Student: Which surface does this nanobody cover? The target is the YcgL domain-containing protein D6721_03960, from Gammaproteobacteria.

Target sequence: MVAGAPGWPGDVRGRREAVTEPAEARLQCVVYKGRRHPDVYLYLREGAAFTCVPEGLLRALGPLEAVLHLELHPGRRLAQADVRQVLHQLRTQGYYLQLPPQKTSL

Starting nanobody: QVQLQESGGGLVQPGGSLRLSCAASGSISSIALNGWYRQPPGKQREWVATIVGESRINYADSVKGRFAISRDNAKNTVYLQMNDLKPEDTAVYYCNALTEDSFSWGQGTQVTVSS

Co-folded model of the target and the binder:
Amino acid sequence: MVAGAPGWPGDVRGRREAVTEPAEARLQCVVYKGRRHPDVYLYLREGAAFTCVPEGLLRALGPLEAVLHLELHPGRRLAQADVRQVLHQLRTQGYYLQLPPQKTSL
Amino acid sequence: QVQLQESGGGLVQPGGSLRLSCAASGSISSIALNGWYRQPPGKQREWVATIVGESRINYADSVKGRFAISRDNAKNTVYLQMNDLKPEDTAVYYCNALTEDSFSWGQGTQVTVSS
Repeated sequence: MVAGAPGWPGDVRGRREAVTEPAEARLQCVVYKGRRHPDVYLYLREGAAFTCVPEGLLRALGPLEAVLHLELHPGRRLAQADVRQVLHQLRTQGYYLQLPPQKTSL
Repeated sequence: QVQLQESGGGLVQPGGSLRLSCAASGSISSIALNGWYRQPPGKQREWVATIVGESRINYADSVKGRFAISRDNAKNTVYLQMNDLKPEDTAVYYCNALTEDSFSWGQGTQVTVSS
């Protein structure tokens, strides 16, 4: 596993299998890292084509490298994002863009 | 290097409206994404809205139906129309922009909602 900067999408899993969620509530995605912006992550819904991502955004990110495969559901905790917002965007547009976390000198 | 300047903040009563502007200048090659974030007093900066391209828009649940993001590409300016403002909307509002060359934050503009 490649160690990420603050905001890495990997997280601590909650309790397994306490309640089985419906298959439609779960969503598989692939997380990519762009070479132009190493602190920005692109989530792409599994099965979605990159054509769902605006060309200007792909150009801004530069060459993409898949760095993580995630299964998302409403109970999943993410380090730097609200999973409900991530699921919404993945369902409606096929991708989600995680921007760098806030930096504060104090 | 893109530079961003917010404006339009101020004091407003609950239920009121404000329109924030975020003007981009400097080396503007192509802005792929604009976002609005806010930092309430004593809290972490939180996401408000994002626009990608001309019409791919997303909002935080707390502002859906009350806030509207838009972009004027000819002016390299993104806007945040804030309606039905509540005391909970009090914060410093920051814009950002992702370009091919950089990711930049604005300096912030204060919005205070108080009766």

Tutor: It covers the target's helical stretches around L57 to A60 and Q85 to Q89, plus loops carrying H37, P54, L99, P100 and Q102. Numbering is sequential along each chain, with no antibody scheme. All structures and binding effects here are computed estimates, not measurements.

Student: Take the binder mutations I28L+S102F. I28 in CDR1 has no steady contact, and S102 in CDR3 grazes target H37. Does this candidate gain or lose affinity?

Tutor: It is predicted to gain, and becomes the parent, the best design so far. L28 has no steady contact either and F102 only brushes H37, so the contacts don't explain the gain.

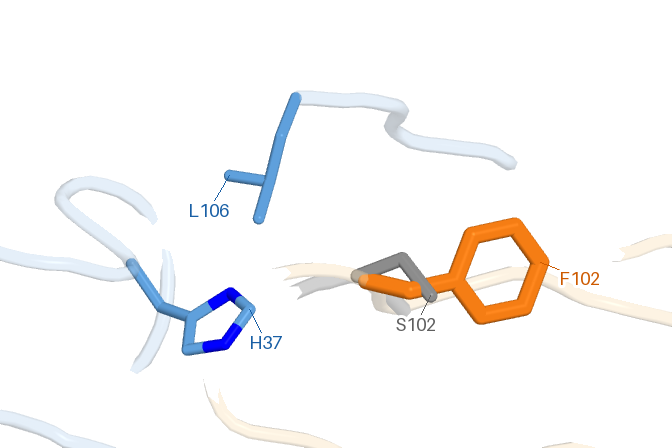
S102F near target H37 and L106, with the old side chain gray, the new one orange and target residues blue. The close-ups each come from a single predicted structure, whose polar contacts are dashed; some don't hold up in repeat predictions, and the text doesn't count them.

Student: A32 rests on target L57, and L98 on target H37 and A60. Is A32L+L98F tolerated without loss of affinity?

Tutor: No, predicted affinity falls, and the parent stays. L32 moves to target G56, binder L33 picks up L57, and F98 reaches target H37, V40, L57 and L97. Enlarging both side chains may shift the fit despite the added contacts.

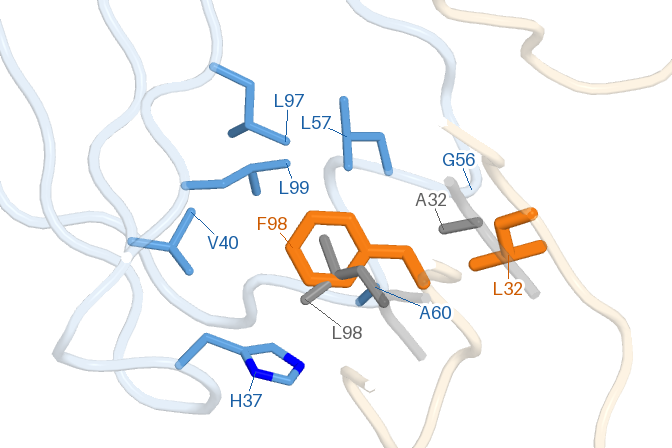
L98F and A32L among target H37, V40, G56, L57 and L97.

Student: E100 lies against target R59 and A60 and has a backbone hydrogen bond to H37. F103 covers target L99 and P100. How does E100N+F103H compare with the parent?

Tutor: It probably underperforms by a wide margin, and no reliable binding pose emerges. Losing an acid near target arginines could hurt, as could putting a polar ring on a hydrophobic patch.

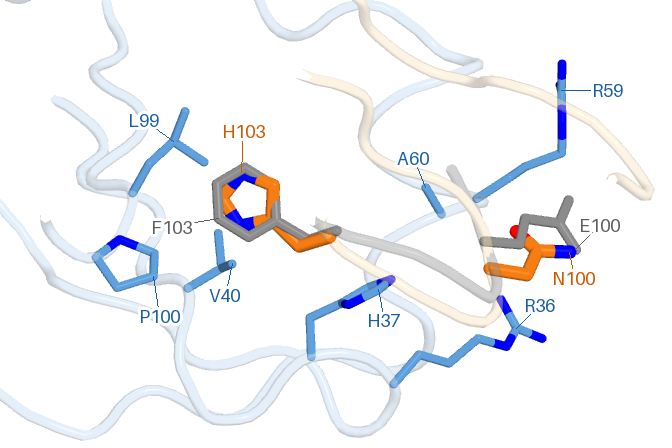
E100N and F103H near target R36, R59, L99 and P100.

Student: L98 touches target H37 and A60, and F103 target L99 and P100. Does L98Q+F103A gain or lose affinity?

Tutor: It loses heavily in the prediction, with no trustworthy placement. Glutamine adds polarity and alanine removes most of a side chain, so CDR3 plausibly loses its hydrophobic hold. Neither mutation can be blamed separately.

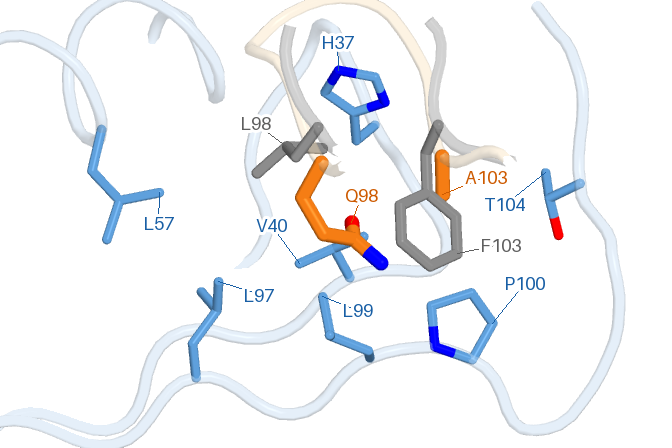
L98Q and F103A laid onto the parent's pose, near target H37, L99 and P100.

Student: R56 in CDR2 leans on target P54 and hydrogen-bonds to the backbone of target C52. Is R56N tolerated?

Tutor: Yes, predicted affinity even improves, making this the parent. N56 keeps the P54 contact without the C52 bond. That bond is evidently dispensable, and an uncharged side chain may suit this spot better than a long, flexible cation.

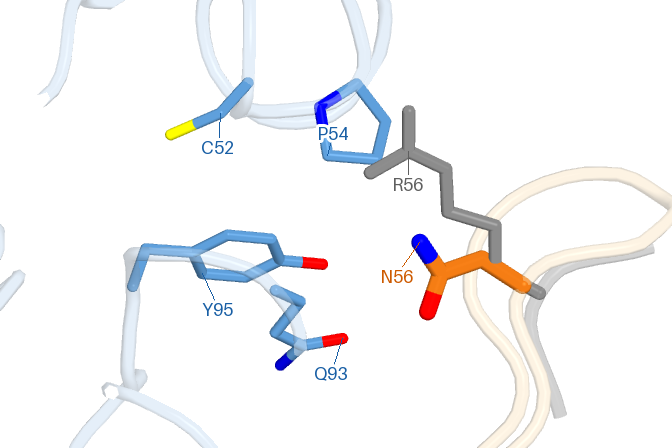
R56N beside target C52, P54, Q93 and Y95.

Student: How does A32S+L33H+T99S+F103W compare? A32 grazes target G56, L57 and A60, and L33 target L97 and L99. T99's backbone bonds to target H37, and F103 covers target L99 and P100.

Tutor: It probably does far worse, with no dependable pose. Added polarity in CDR1 may suit the target's leucines poorly, or tryptophan may be too bulky, but the effects are entangled.

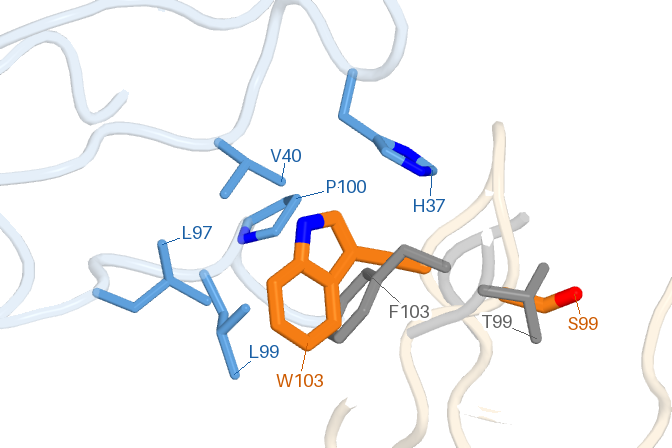
F103W and T99S laid onto the parent's pose, near target H37, L99 and P100.

Student: N56 touches target P54, and F103 target L99 and P100. Does N56Y+F103Y gain or lose affinity?

Tutor: Neither; predicted affinity is about unchanged, so the parent stays. Y56 touches target P54 and Y95, while Y103 keeps the packing and bonds to the backbone of target P100. Binder W105 loses its own bond to that backbone, and other framework contacts go, so gains and losses may cancel.

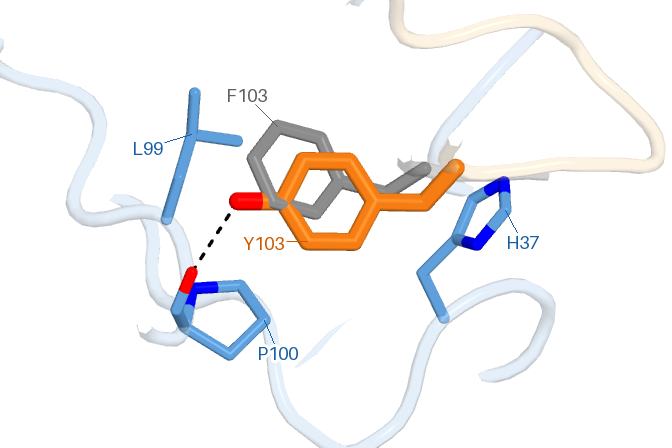
F103Y beside target H37, L99 and P100.

Student: N96 just reaches target L99, and D101 just reaches target H37. Is N96P+D101N tolerated?

Tutor: Yes, with similar predicted affinity, and it isn't adopted. Both positions stay marginal. Binder A32 and L33 gain packing on target leucines, while V52, N56 and E100 lose contacts, which looks like an even trade.

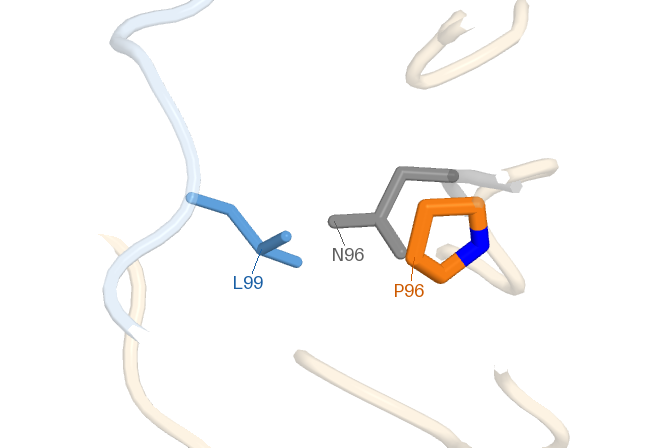
N96P near target L99.

Student: How does N56V+F103W compare? Again, the old residues touch target P54 and the L99 and P100 patch, respectively.

Tutor: It probably falls far short, with no convincing pose. Both candidates carrying W103 fare badly, which suggests the double ring is too large. It never appears alone, though, and valine at 56 could contribute.

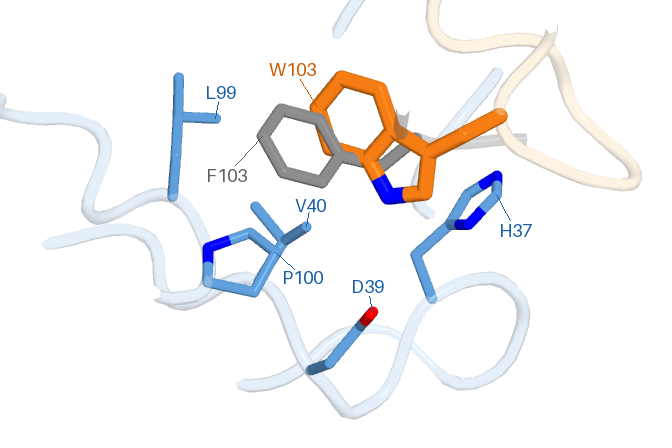
F103W near target H37, D39, V40, L99 and P100.

Student: V52 in CDR2 sits against target P54 and L57. Does V52I gain or lose affinity?

Tutor: Neither, by prediction, and valine stays. I52 touches the same residues, while binder W105 loses contact with target P101. This hydrophobic spot seems to accept an extra methyl group without rewarding it.

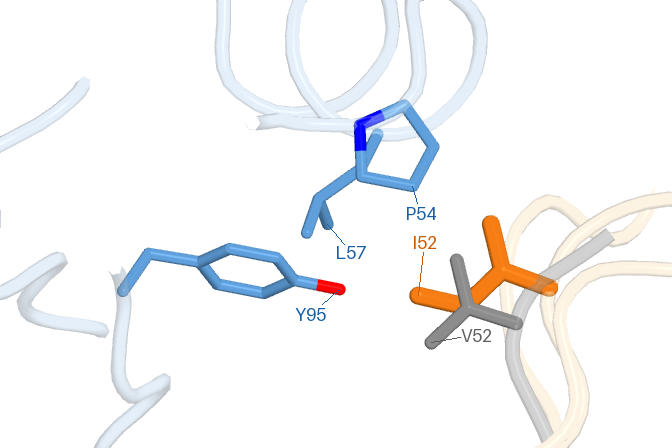
V52I beside target P54, L57 and Y95.

Student: F102 brushes target H37, and F103 covers target L99 and P100. Is F102S+F103L tolerated?

Tutor: Yes, and predicted affinity rises, giving a new parent. S102 stays marginal and L103 holds the same patch, so a ring is unnecessary there. Binder A32, R45 and N56 gain packing on target L57, Q102 and Y95, respectively, while binder Y94 and W105 lose contacts. Leucine may let the nanobody settle better, though its effect isn't isolated.

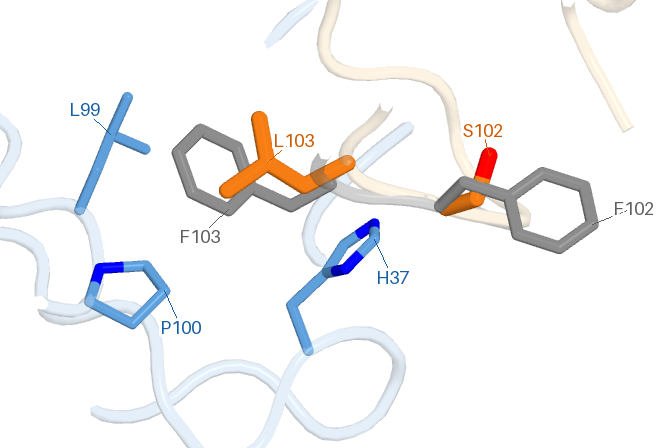
F103L and F102S near target H37, L99 and P100.

Student: S29, N34 and S55 have no steady target contact, and T99's backbone bonds to target H37. How does S29A+N34T+S55T+T99D compare?

Tutor: It probably underperforms badly. D99 keeps the bond, and the other mutated positions still lack steady contact. Binder E100 loses its backbone bond to H37, but that hardly explains so large a drop.

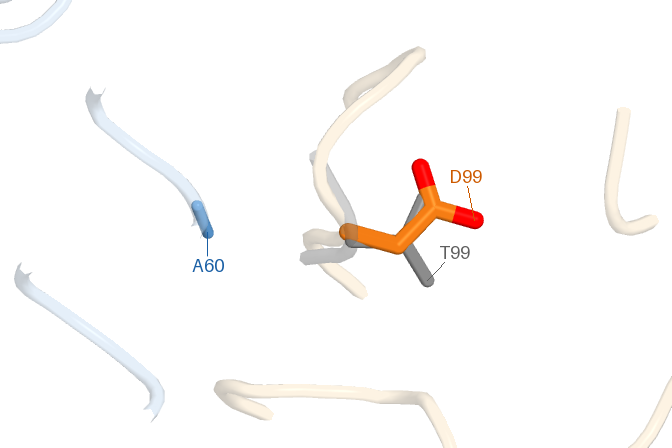
T99D near target A60.

Student: Does V52I+N56G+N58F+L103F gain or lose affinity? V52 touches target P54 and L57. N56 touches P54 and hydrogen-bonds to target Y95, N58 touches target Q89 and bonds to Q93, and L103 covers target L99 and P100.

Tutor: The prediction is a large loss, with no reliable placement. I52 and F103 are each accommodated in earlier candidates, so suspicion falls on replacing the asparagines. Neither glycine nor phenylalanine can make their side-chain hydrogen bonds.

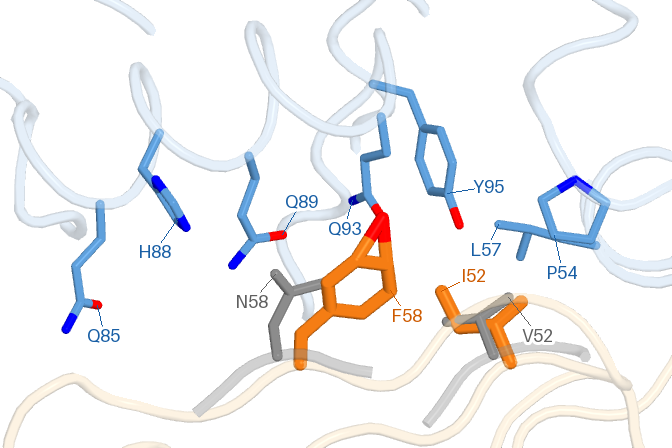
N58F and V52I near target P54, L57, Q89, Q93 and Y95.

Student: A32 touches target L57, L33 grazes target L97 and L99, V52 meets target P54 and L57, and L98 rests on target H37. Is A32V+L33K+V52I+L98S tolerated?

Tutor: No, predicted affinity drops sharply and the pose is uncertain. Since V52I alone is neutral, likelier causes are crowding at 32, a charge beside the target's leucines, or lost hydrophobic bulk at 98.

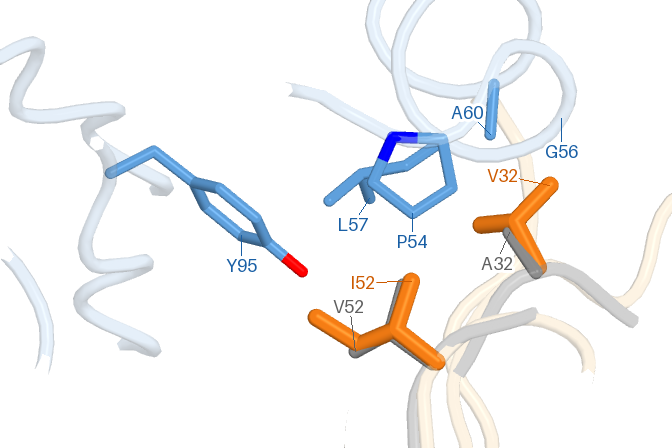
V52I and A32V laid onto the parent's pose, near target P54, G56, L57 and A60.

Student: How does T99D alone compare, given threonine's backbone bond to target H37?

Tutor: It probably matches the parent, which stays. D99 keeps the bond, as a backbone interaction allows, while binder E100 loses its own. The earlier large drop with T99D therefore seems to need S29A, N34T or S55T, so residues without steady contact may still matter.

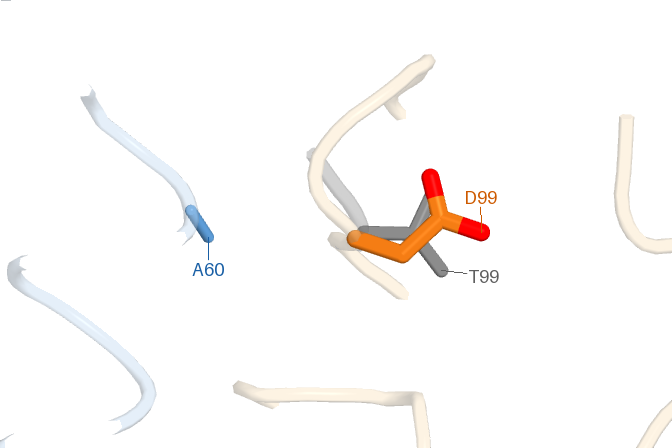
T99D near target A60.

Student: S30 and S55 have no steady target contact, T99 bonds to target H37 through its backbone, and S102 grazes H37. Does S30D+S55I+T99D+S102F gain or lose affinity?

Tutor: It is predicted to gain and becomes the parent. D30 and I55 make no steady contact, D99 keeps the bond, and F102 stays marginal. Binder N56 trades target P54 for Q93, and E100 loses its backbone bond. Added acids might complement the target's arginines, but the contacts don't settle the cause.

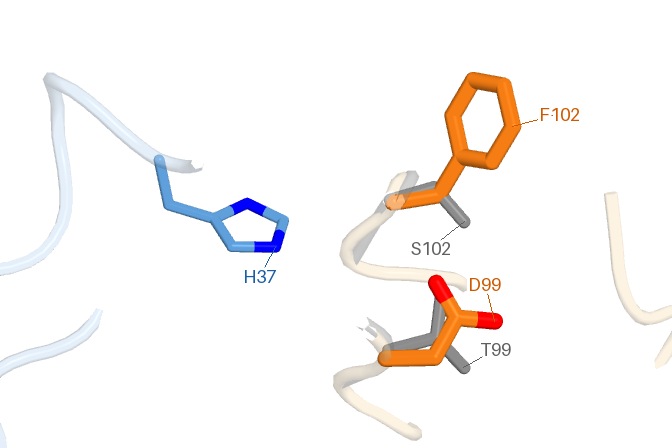
T99D and S102F near target H37.

Student: Which design is best overall?

Tutor: That one, carrying I28L+S30D+S55I+R56N+T99D+S102F+F103L. It is predicted to bind far better than the start, with a confidently modelled interface.

Final sequence: QVQLQESGGGLVQPGGSLRLSCAASGSLSDIALNGWYRQPPGKQREWVATIVGEININYADSVKGRFAISRDNAKNTVYLQMNDLKPEDTAVYYCNALDEDFLSWGQGTQVTVSS

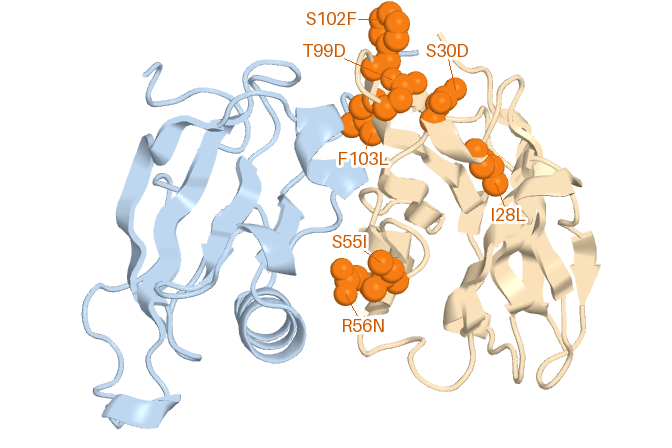
The whole final complex, with the target pale blue, the binder pale orange and side chains that differ from the start as orange spheres.

Student: So what does this target want from a binder?

Tutor: The predictions favor moderately sized hydrophobic side chains: leucine at binder 103 on target L99 and P100, leucine at 98 on H37, valine or isoleucine at 52 on P54 and L57, and a small alanine at 32 on L57. Phenylalanine and tyrosine also appear workable at 103.

Around these, they favor polar partners: binder N56 and N58 hydrogen-bonding to target Y95 and Q93, the backbone at 99 bonding to H37, and E100 forming a salt bridge with target R36. In the framework, R45 and W105 meet target Q102, and W47 meets Q85.

They disfavor tryptophan, histidine or alanine at 103, polar replacements at 33 or 98, enlarging 32 and 98 together, and removing both CDR2 asparagines. Those warnings all come from combined mutations, so the blame on any one residue is an inference.